Mutating a minibinder against the Lon protease N-terminal domain

The target was the N-terminal domain of Lon protease from Clostridium acetobutylicum.

Target sequence: LPLIPLRGLIVFPYMVVHFDVGRDKSIEALEKAMMNDQQIFLSTQKDAKIEEPNEDDINSVGTICSIKQILRLPGDAVRVLVEGISRGKIDKYLKQEPFIEAEITEFKDEDNYEEYEIKALMRIITKEFGKYVKLSGAVTKDAVDFLKDIKEPGKFADIVSSYLIIKQEQKQSVLNSIDEKERLENVLTVIKDEL

Starting binder: QDELSPEELAKVRRMVLEAFRRQARFAEDDEDGDYGSAFAIAAGNEPERRAMIRIASGLMEEEANQ

The two are predicted to dock like this:
């Protein structure tokens, strides 16, 4: 898949996000993705200040995304709207020029929502997230309403994480948690630390 | 049944607009490059997510035409 290393943004599955693309390699990656099936791999740079990240500067876990819209901006920049689809891990880099391309292993959630412990975690997280939203002026109250109908534990964890205003490393740690129970435990820990 | 009611659509629009407003604050750290937005809209319900995408696309076009 074509790959764009992101600065300062972690994209989760089910997230609808836009970002601006100004680097030549990133524009080339977008063009390639549009030719193939509108799929692109987004992974966050370990250090947002790095202009030309190498393989060691890019997190190995990221999100396979679907490109929904591309807009040309004044000054040669491009604005892109994407939908996060699923987690992926970089298996190996295929090339660095004219754009980054990598082989990706997709990870899909197992949806083991029948477990008592998972249901308890989701209930606790809903309560703690409600407190978080009330204390935070930057998160809309409507976000809590979107959680109430979600039965899938991995989807629940990802949607909660997408609304948290926390450090990049904390969001990346949640994204790295392929196991849904571990992901929920990580999310709860992060929320409690922010309270 | 999978269609959003007017009240549900109004909620989605409200969320997209608020996220769009927050994006401007995040973008002010600007250097040239691939910057993410503070646009954190997610929904497990597919009709809601489709509406979010549609509204966000429209707002992006409006901003680009300014």
């Amino acid at each position: 898949l074509p790959l764009i290393p992101l600065r300062g943004l972690i994209v989760f599955p089910y997230m609808v996000v836009h970002f601006d693309v100004g680097r030549d390699k990133s524009i080339e990656a977008l063009e390639k993705a549009m030719m193939n099936d509108q799929q692109i791999f987004l992974s966050t740079q370990k250090d947002a200040k790095i202009e030309e990240p190498n393989e060691d500067d890019i997190n190995s876990v990221g999100t396979i995304c679907s490109i929904k819209q591309i807009l040309r901006l004044p000054g040669d920049a491009v604005r892109v709207l994407v939908e996060g689809i699923s987690r992926g891990k970089i298996d190996k880099y295929l090339k660095q020029e004219p754009f980054i391309e990598a082989e990706i292993t997709e990870f899909k959630d197992e949806d083991n929502y029948e477990e008592y412990e998972i249901k308890a975690l989701m209930r606790i997280i809903t309560k703690e997230f409600g407190k978080y939203v009330k204390l935070s002026g930057a998160v809309t109250k409507d976000a809590v309403d979107f959680l109430k109908d979600i039965k899938e534990p991995g989807k629940f964890a990802d949607i909660v994480s997408s609304y948290l205003i926390i450090k990049q490393e904390q969001k990346q740690s949640v994204l790295n948690s392929i196991d849904e129970k571990e992901r929920l435990e990580n999310v709860l820990t992060v929320i409690k630390d922010e309270l | 049944q999978d269609e959003l009611s007017p009240e549900e659509l109004a909620k989605v629009r409200r969320m997209v607009l608020e996220a769009f407003r927050r994006q401007a604050r995040f973008a002010e750290d600007d250097e040239d490059g691939d910057y993410g937005s503070a646009f954190a809209i997610a929904a497990g319900n597919e009709p809601e997510r489709r509406a979010m995408i549609r509204i966000a696309s429209g707002l992006m076009e409006e901003e680009a035409n300014q």

All structures and binding effects described here were computed predictions, not laboratory measurements.

1. The first trial made Gln23Asn/Gly36Val/Ala56Ser in the binder. Gln23, in helix 1, hydrogen-bonded to target His18, loop residue Gly36 grazed the target, and Ala56, in helix 2, rested on target Leu81. Versus the template (the best design so far, initially the starting binder), the variant was predicted to bind equally well and was set aside. Ser56 kept the Leu81 contact, while Asn23 lost the hydrogen bond and Val36 found no steady partner.

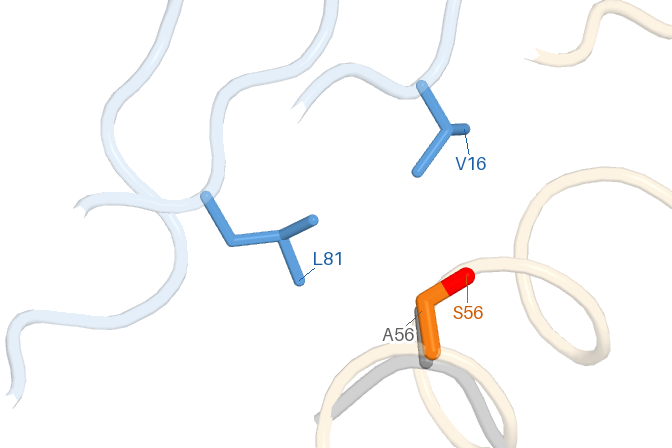
Ala56Ser beside target Val16 and Leu81, with the old side chain gray, the new one orange and target residues blue. Dashes in these pictures mark polar contacts in a single prediction; some don't hold up in repeat predictions, and the text doesn't count them.

2. Tyr35Glu changed a loop residue that lay against target Arg7 and bonded backbone to backbone with target Asp20. The modelled binding matched that of the template, which stayed. Glu35 added a salt bridge to target Arg23 and a hydrogen bond to target Ser26, but contacts lost along binder helix 1 may have offset these.

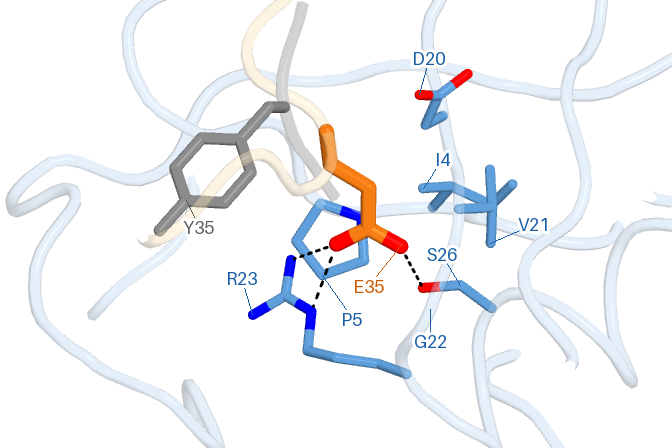
Tyr35Glu near target Asp20, Val21, Arg23 and Ser26.

3. Tyr35Asp replaced the same tyrosine with a shorter acid. With it installed, the binder was expected to be equivalent, and the template stood. Asp35 still touched target Arg7, and together the two acids suggested that this position did not need an aromatic ring.

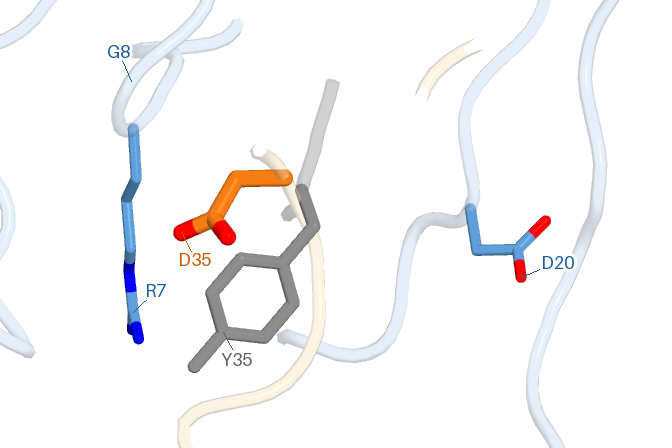
Tyr35Asp near target Arg7, Gly8 and Asp20.

4. Gln23Arg/Phe39Val altered the glutamine bonded to target His18 and a strand residue lying on target Val17. The pair was predicted to be slightly beneficial and became the template. Val39 paired its backbone with target His18, as binder Ala43 now did with target Tyr14, while Arg23 sat near the like-charged target Arg79. Better strand pairing may have outweighed that repulsion, though neither mutation was tested alone.

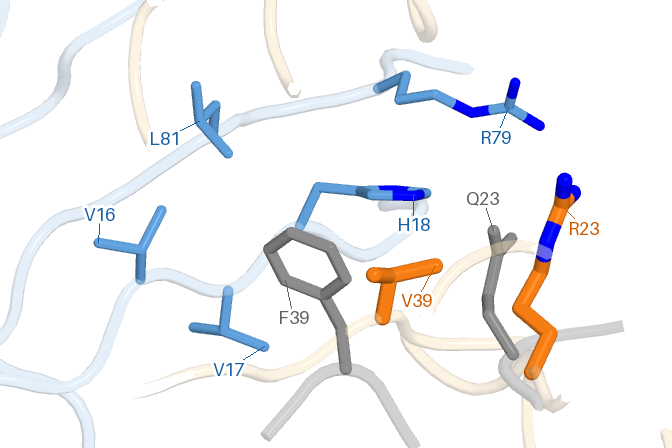
Gln23Arg/Phe39Val with target Val17, His18 and Arg79.

5. Glu61Leu replaced a helix 2 residue that hydrogen-bonded to target Gln69 and leaned on target Leu71. The computed outcome was a wash, so Glu61 stayed. Leucine could not make the bond and only brushed Leu71, suggesting that these contacts contributed little.

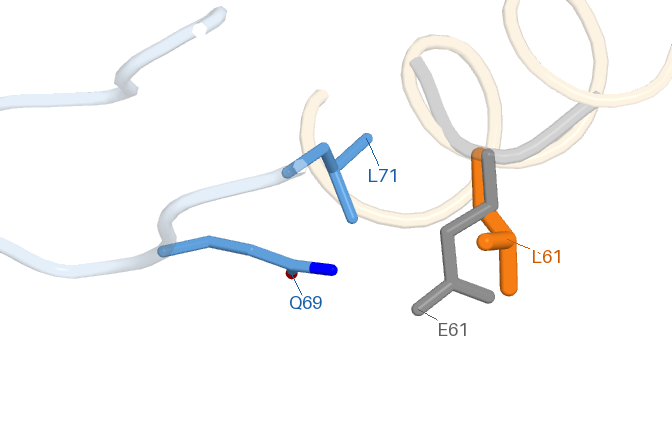
Glu61Leu beside target Gln69 and Leu71.

6. Gly44Pro changed the loop after the binder's strand, where glycine's backbone hydrogen-bonded to target Lys155. Versus the template, this was predicted to be the stronger binder, and it was carried forward. Proline kept the bond and nestled against target Phe146, Ile150, Lys155 and Ile159. Its ring probably covered a largely hydrophobic patch that glycine left bare, and may also have stiffened the loop.

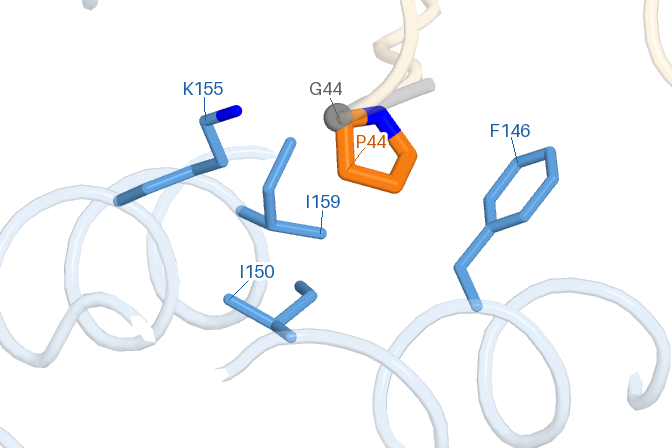
Gly44Pro among target Phe146, Ile150, Lys155 and Ile159.

7. Phe20His/Arg22Leu altered helix 1, where Phe20 touched target His18 and Arg22 lay on target Ala138 and hydrogen-bonded to its backbone. This pair was modelled as binding more loosely and was dropped. His20 had no stable contact, and Leu22 touched Ala138 without the bond. Either loss could have been responsible.

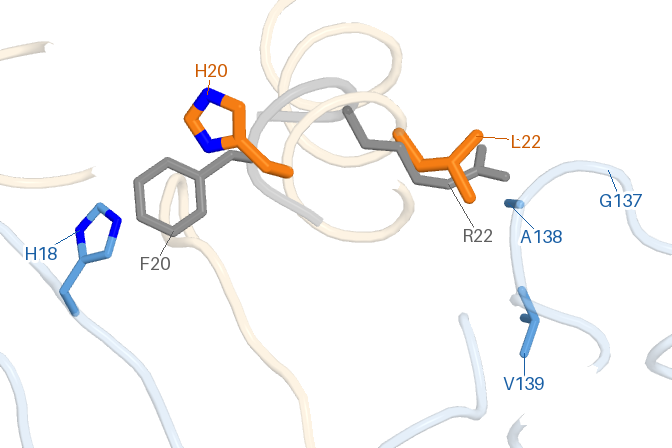
Phe20His/Arg22Leu near target His18, Gly137 and Ala138.

8. Glu48Tyr replaced a helix 2 residue resting on target Phe146. With tyrosine installed, the binder was expected to be inferior, so Glu48 remained. Tyr48 still met Phe146, but binder Met15, Arg22 and Ala42 each lost some packing. The bulkier ring may have nudged the binder out of position.

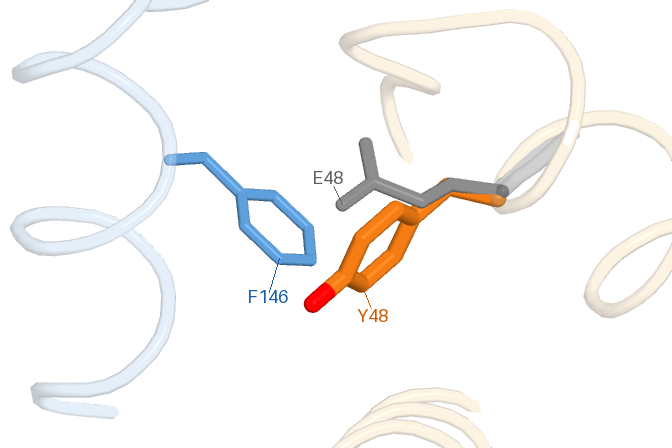
Glu48Tyr beside target Phe146.

9. Met52Trp changed the residue one helical turn along, also against target Phe146. Applied to the template, it was predicted to be highly detrimental and was discarded. No reliable bound arrangement emerged, so new contacts could not be read. A rigid indole plausibly did not fit where flexible methionine had.

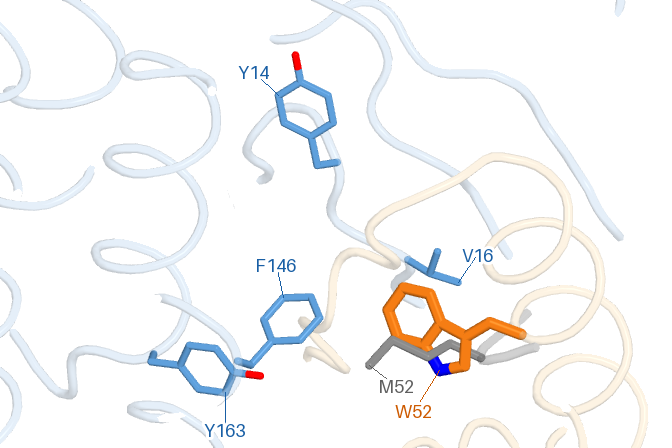
Met52Trp with target Tyr14, Val16, Phe146 and Tyr163.

10. Lys11Arg/Arg54Glu involved both helices. Lys11 touched target Asp142 and Phe146 and formed a salt bridge with target Asp145, whereas Arg54 had no steady partner. The predicted outcome was a draw, leaving the template unchanged. Arg11 retained only the Asp142 contact and Glu54 stayed off the target, hinting that the salt bridge was dispensable.

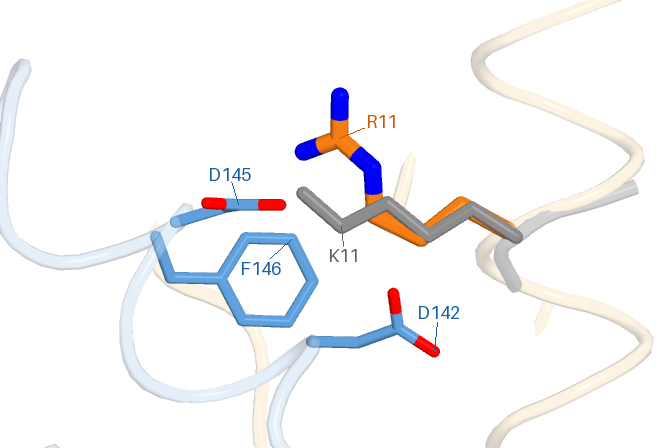
Lys11Arg near target Asp142, Asp145 and Phe146.

11. Arg22Ile changed only the arginine bonded to the backbone of target Ala138. Versus the template, it was the weaker binder in the prediction and was not kept. Like leucine earlier, isoleucine touched Ala138 but offered no side-chain hydrogen bond. That may explain the decline, although trial 2 lost the same bond without a net cost.

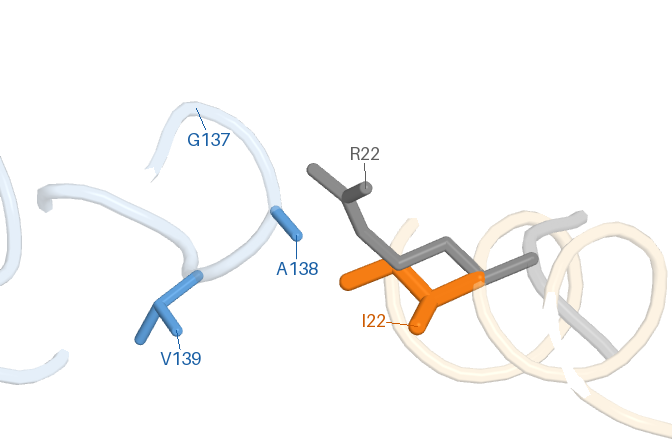
Arg22Ile beside target Gly137, Ala138 and Val139.

12. Ala42Tyr replaced a strand residue that sat against target Met15 and Tyr163, its backbone hydrogen-bonded to the latter. The computed binding was looser, so alanine stayed. Tyr42 reached target Tyr14, Ile159 and Ser162 but let go of Tyr163, and the binder's own Met15 lost target Thr140, Ala143 and Tyr163. The large ring apparently made its contacts at the expense of existing packing.

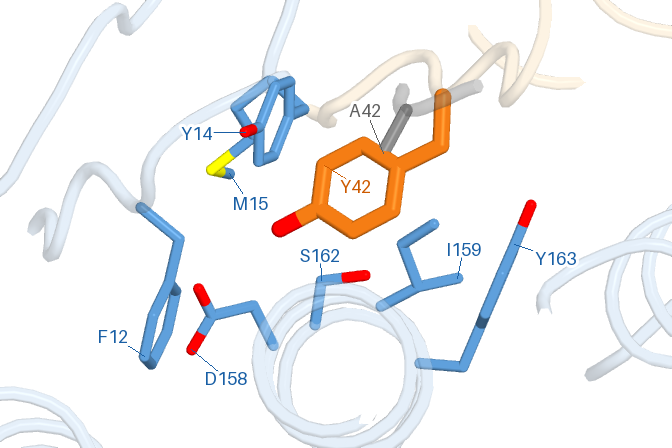
Ala42Tyr among target Tyr14, Met15, Ile159, Ser162 and Tyr163.

13. Asn65Arg changed the end of helix 2, where asparagine made no lasting target contact. With arginine installed, the binder was predicted to be equivalent, and the template held. Arg65 found no partner either, probably because it lay too far from the target.

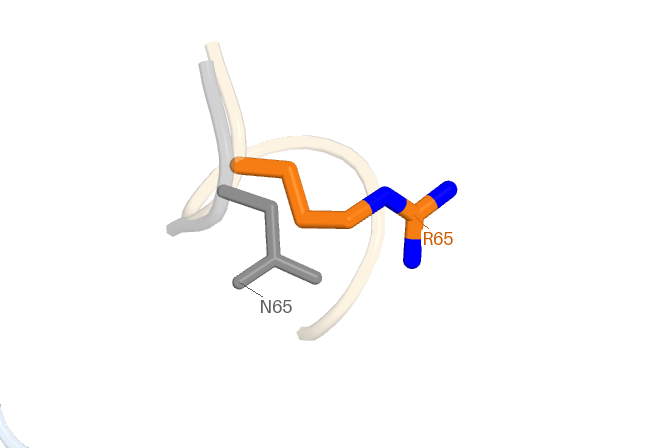
Asn65Arg, with no target residue close enough to draw.

14. Lys11Met/Ala42Trp/Ile53Trp combined the lysine near target Asp142, the alanine on target Tyr163, and a helix 2 isoleucine contacting target Val16, Lys68 and Glu83. Together they were predicted to be severely detrimental and were rejected. The binder could not be placed with confidence. Crowding by the tryptophans seemed likely, consistent with Ala42Tyr, but no single mutation could be blamed.

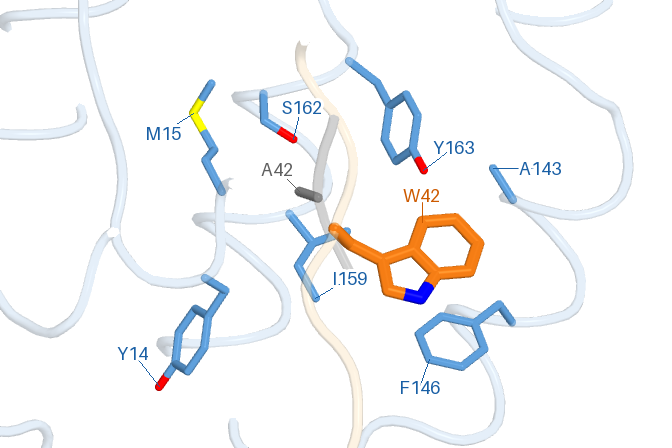
Ala42Trp among target Tyr14, Met15, Phe146, Ile159 and Tyr163.

15. Arg14Asp/Arg22Met/Pro44Asn changed a helix 1 arginine salt-bridged to target Asp142, the arginine on target Ala138, and the proline against target Phe146 and Ile150. The modelled outcome was a large loss, and the template was retained. Without a trustworthy complex, the cause remained uncertain: repulsion from Asp142, a missing hydrogen bond and lost proline packing could all have contributed.

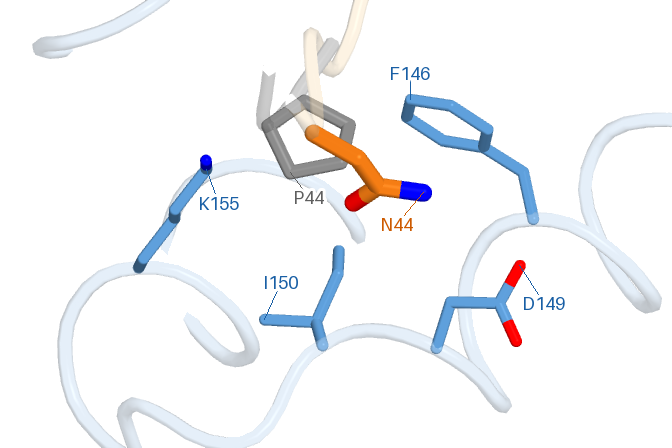
Pro44Asn near target Phe146, Asp149, Ile150 and Lys155, with the old binder laid onto the new pose.

16. Ala56Met returned to the helix 2 alanine on target Leu81. Versus the template, the variant was predicted to be the stronger binder and took its place. Met56 kept Leu81 and reached target Val16, while binder Ile41 gained contact with target Tyr163. A longer, flexible hydrophobic chain probably filled space that neither alanine nor the earlier serine could reach.

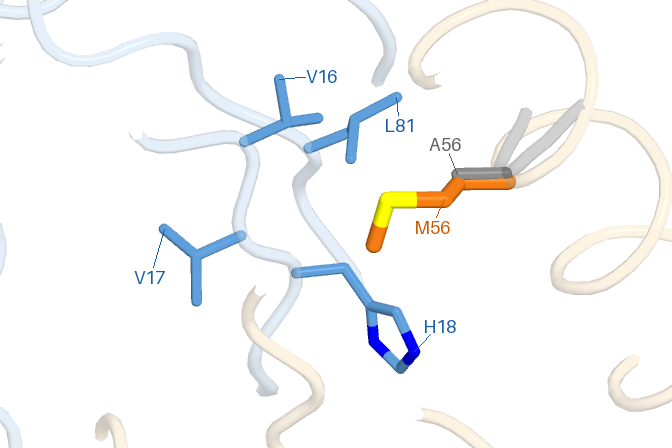
Ala56Met with target Val16, Val17, His18 and Leu81.

17. Lys11Ala/Asp34Gln/Ile41Val spanned helix 1, a loop and the strand. Lys11 by now touched only target Asp142, Asp34 skimmed target Arg7, and Ile41 paired with the backbone of target Val16 while touching target Tyr163. This set was modelled as binding slightly more tightly and was adopted. Gln34 settled against Arg7, Ala11 kept Asp142, and Val41 kept the backbone bond but lost Tyr163. Binder Met56 also reached target Val17. The small gain could not be assigned to any one mutation.

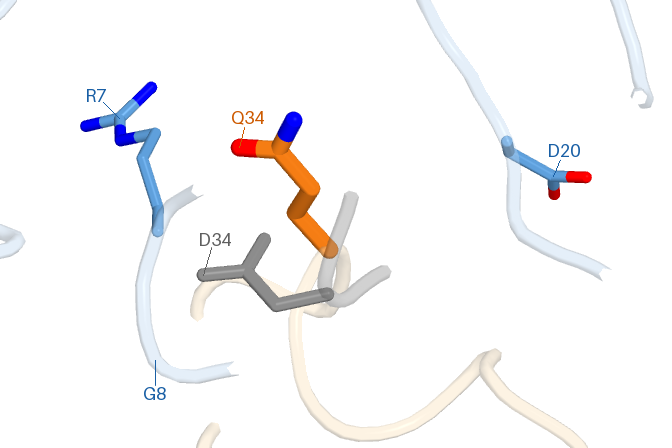
Asp34Gln near target Arg7, Gly8 and Asp20.

18. Ala43Gly/Ala64Leu changed a loop alanine that touched target Phe146 and paired with the backbone of target Tyr14, plus a helix 2 alanine just within reach of target Leu71, Leu73 and Arg79. With both installed, the binder was expected to be equivalent, so neither was kept. Leu64 engaged both leucines, but Gly43 retained only the backbone bond and binder Pro44 lost some packing. The effects may have cancelled.

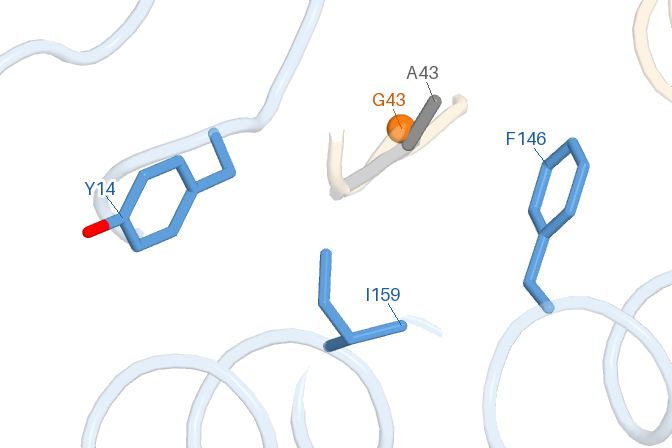
Ala43Gly near target Tyr14, Phe146 and Ile159.

The best design came from trial 17 and carried Lys11Ala/Gln23Arg/Asp34Gln/Phe39Val/Ile41Val/Gly44Pro/Ala56Met. It was predicted to bind far better than the starting binder, with moderate confidence in the modelled interface.

Final binder: QDELSPEELAAVRRMVLEAFRRRARFAEDDEDGQYGSAVAVAAPNEPERRAMIRIMSGLMEEEANQ

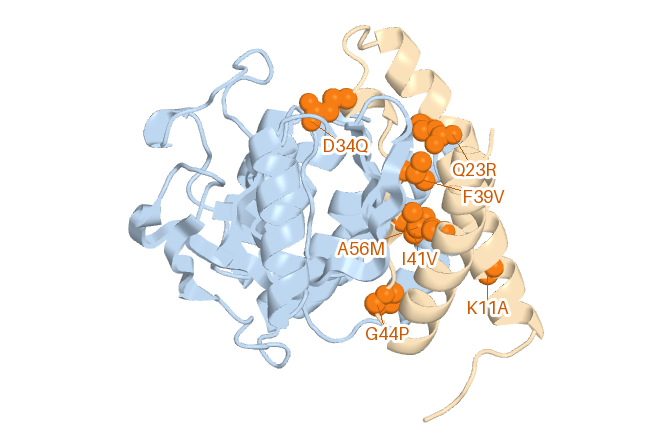
The final complex, with the target pale blue, the binder pale orange and side chains that differ from the start as orange spheres.

Against this target, the predictions favored a binder whose residues 39, 41 and 43 paired backbone to backbone with target His18, Val16 and Tyr14. Compact side chains suited this stretch, with valine at 39 and 41 and alanine at 42.

They also favored covering two hydrophobic surfaces. Binder Met15, Pro44, Glu48 and Met52 gathered around target Phe146, while binder Ile53, Met56 and Met60 covered the target strands bearing Val16, Leu71 and Leu81. The clearest single gains came from proline at 44 and methionine at 56, both modest nonpolar replacements for very small residues. Among polar positions, arginine was preferred at 22, where it could bond to the target backbone, and binder Arg14 and Arg49 held salt bridges to target Asp142 and Glu83, though neither bridge was tested alone. Binder positions 11, 35, 61 and 65 appeared tolerant.

The predictions argued against aliphatic replacements for binder Arg22 and against large aromatic side chains at 42, 48 and 52, where added bulk seemed to disturb the packing already in place.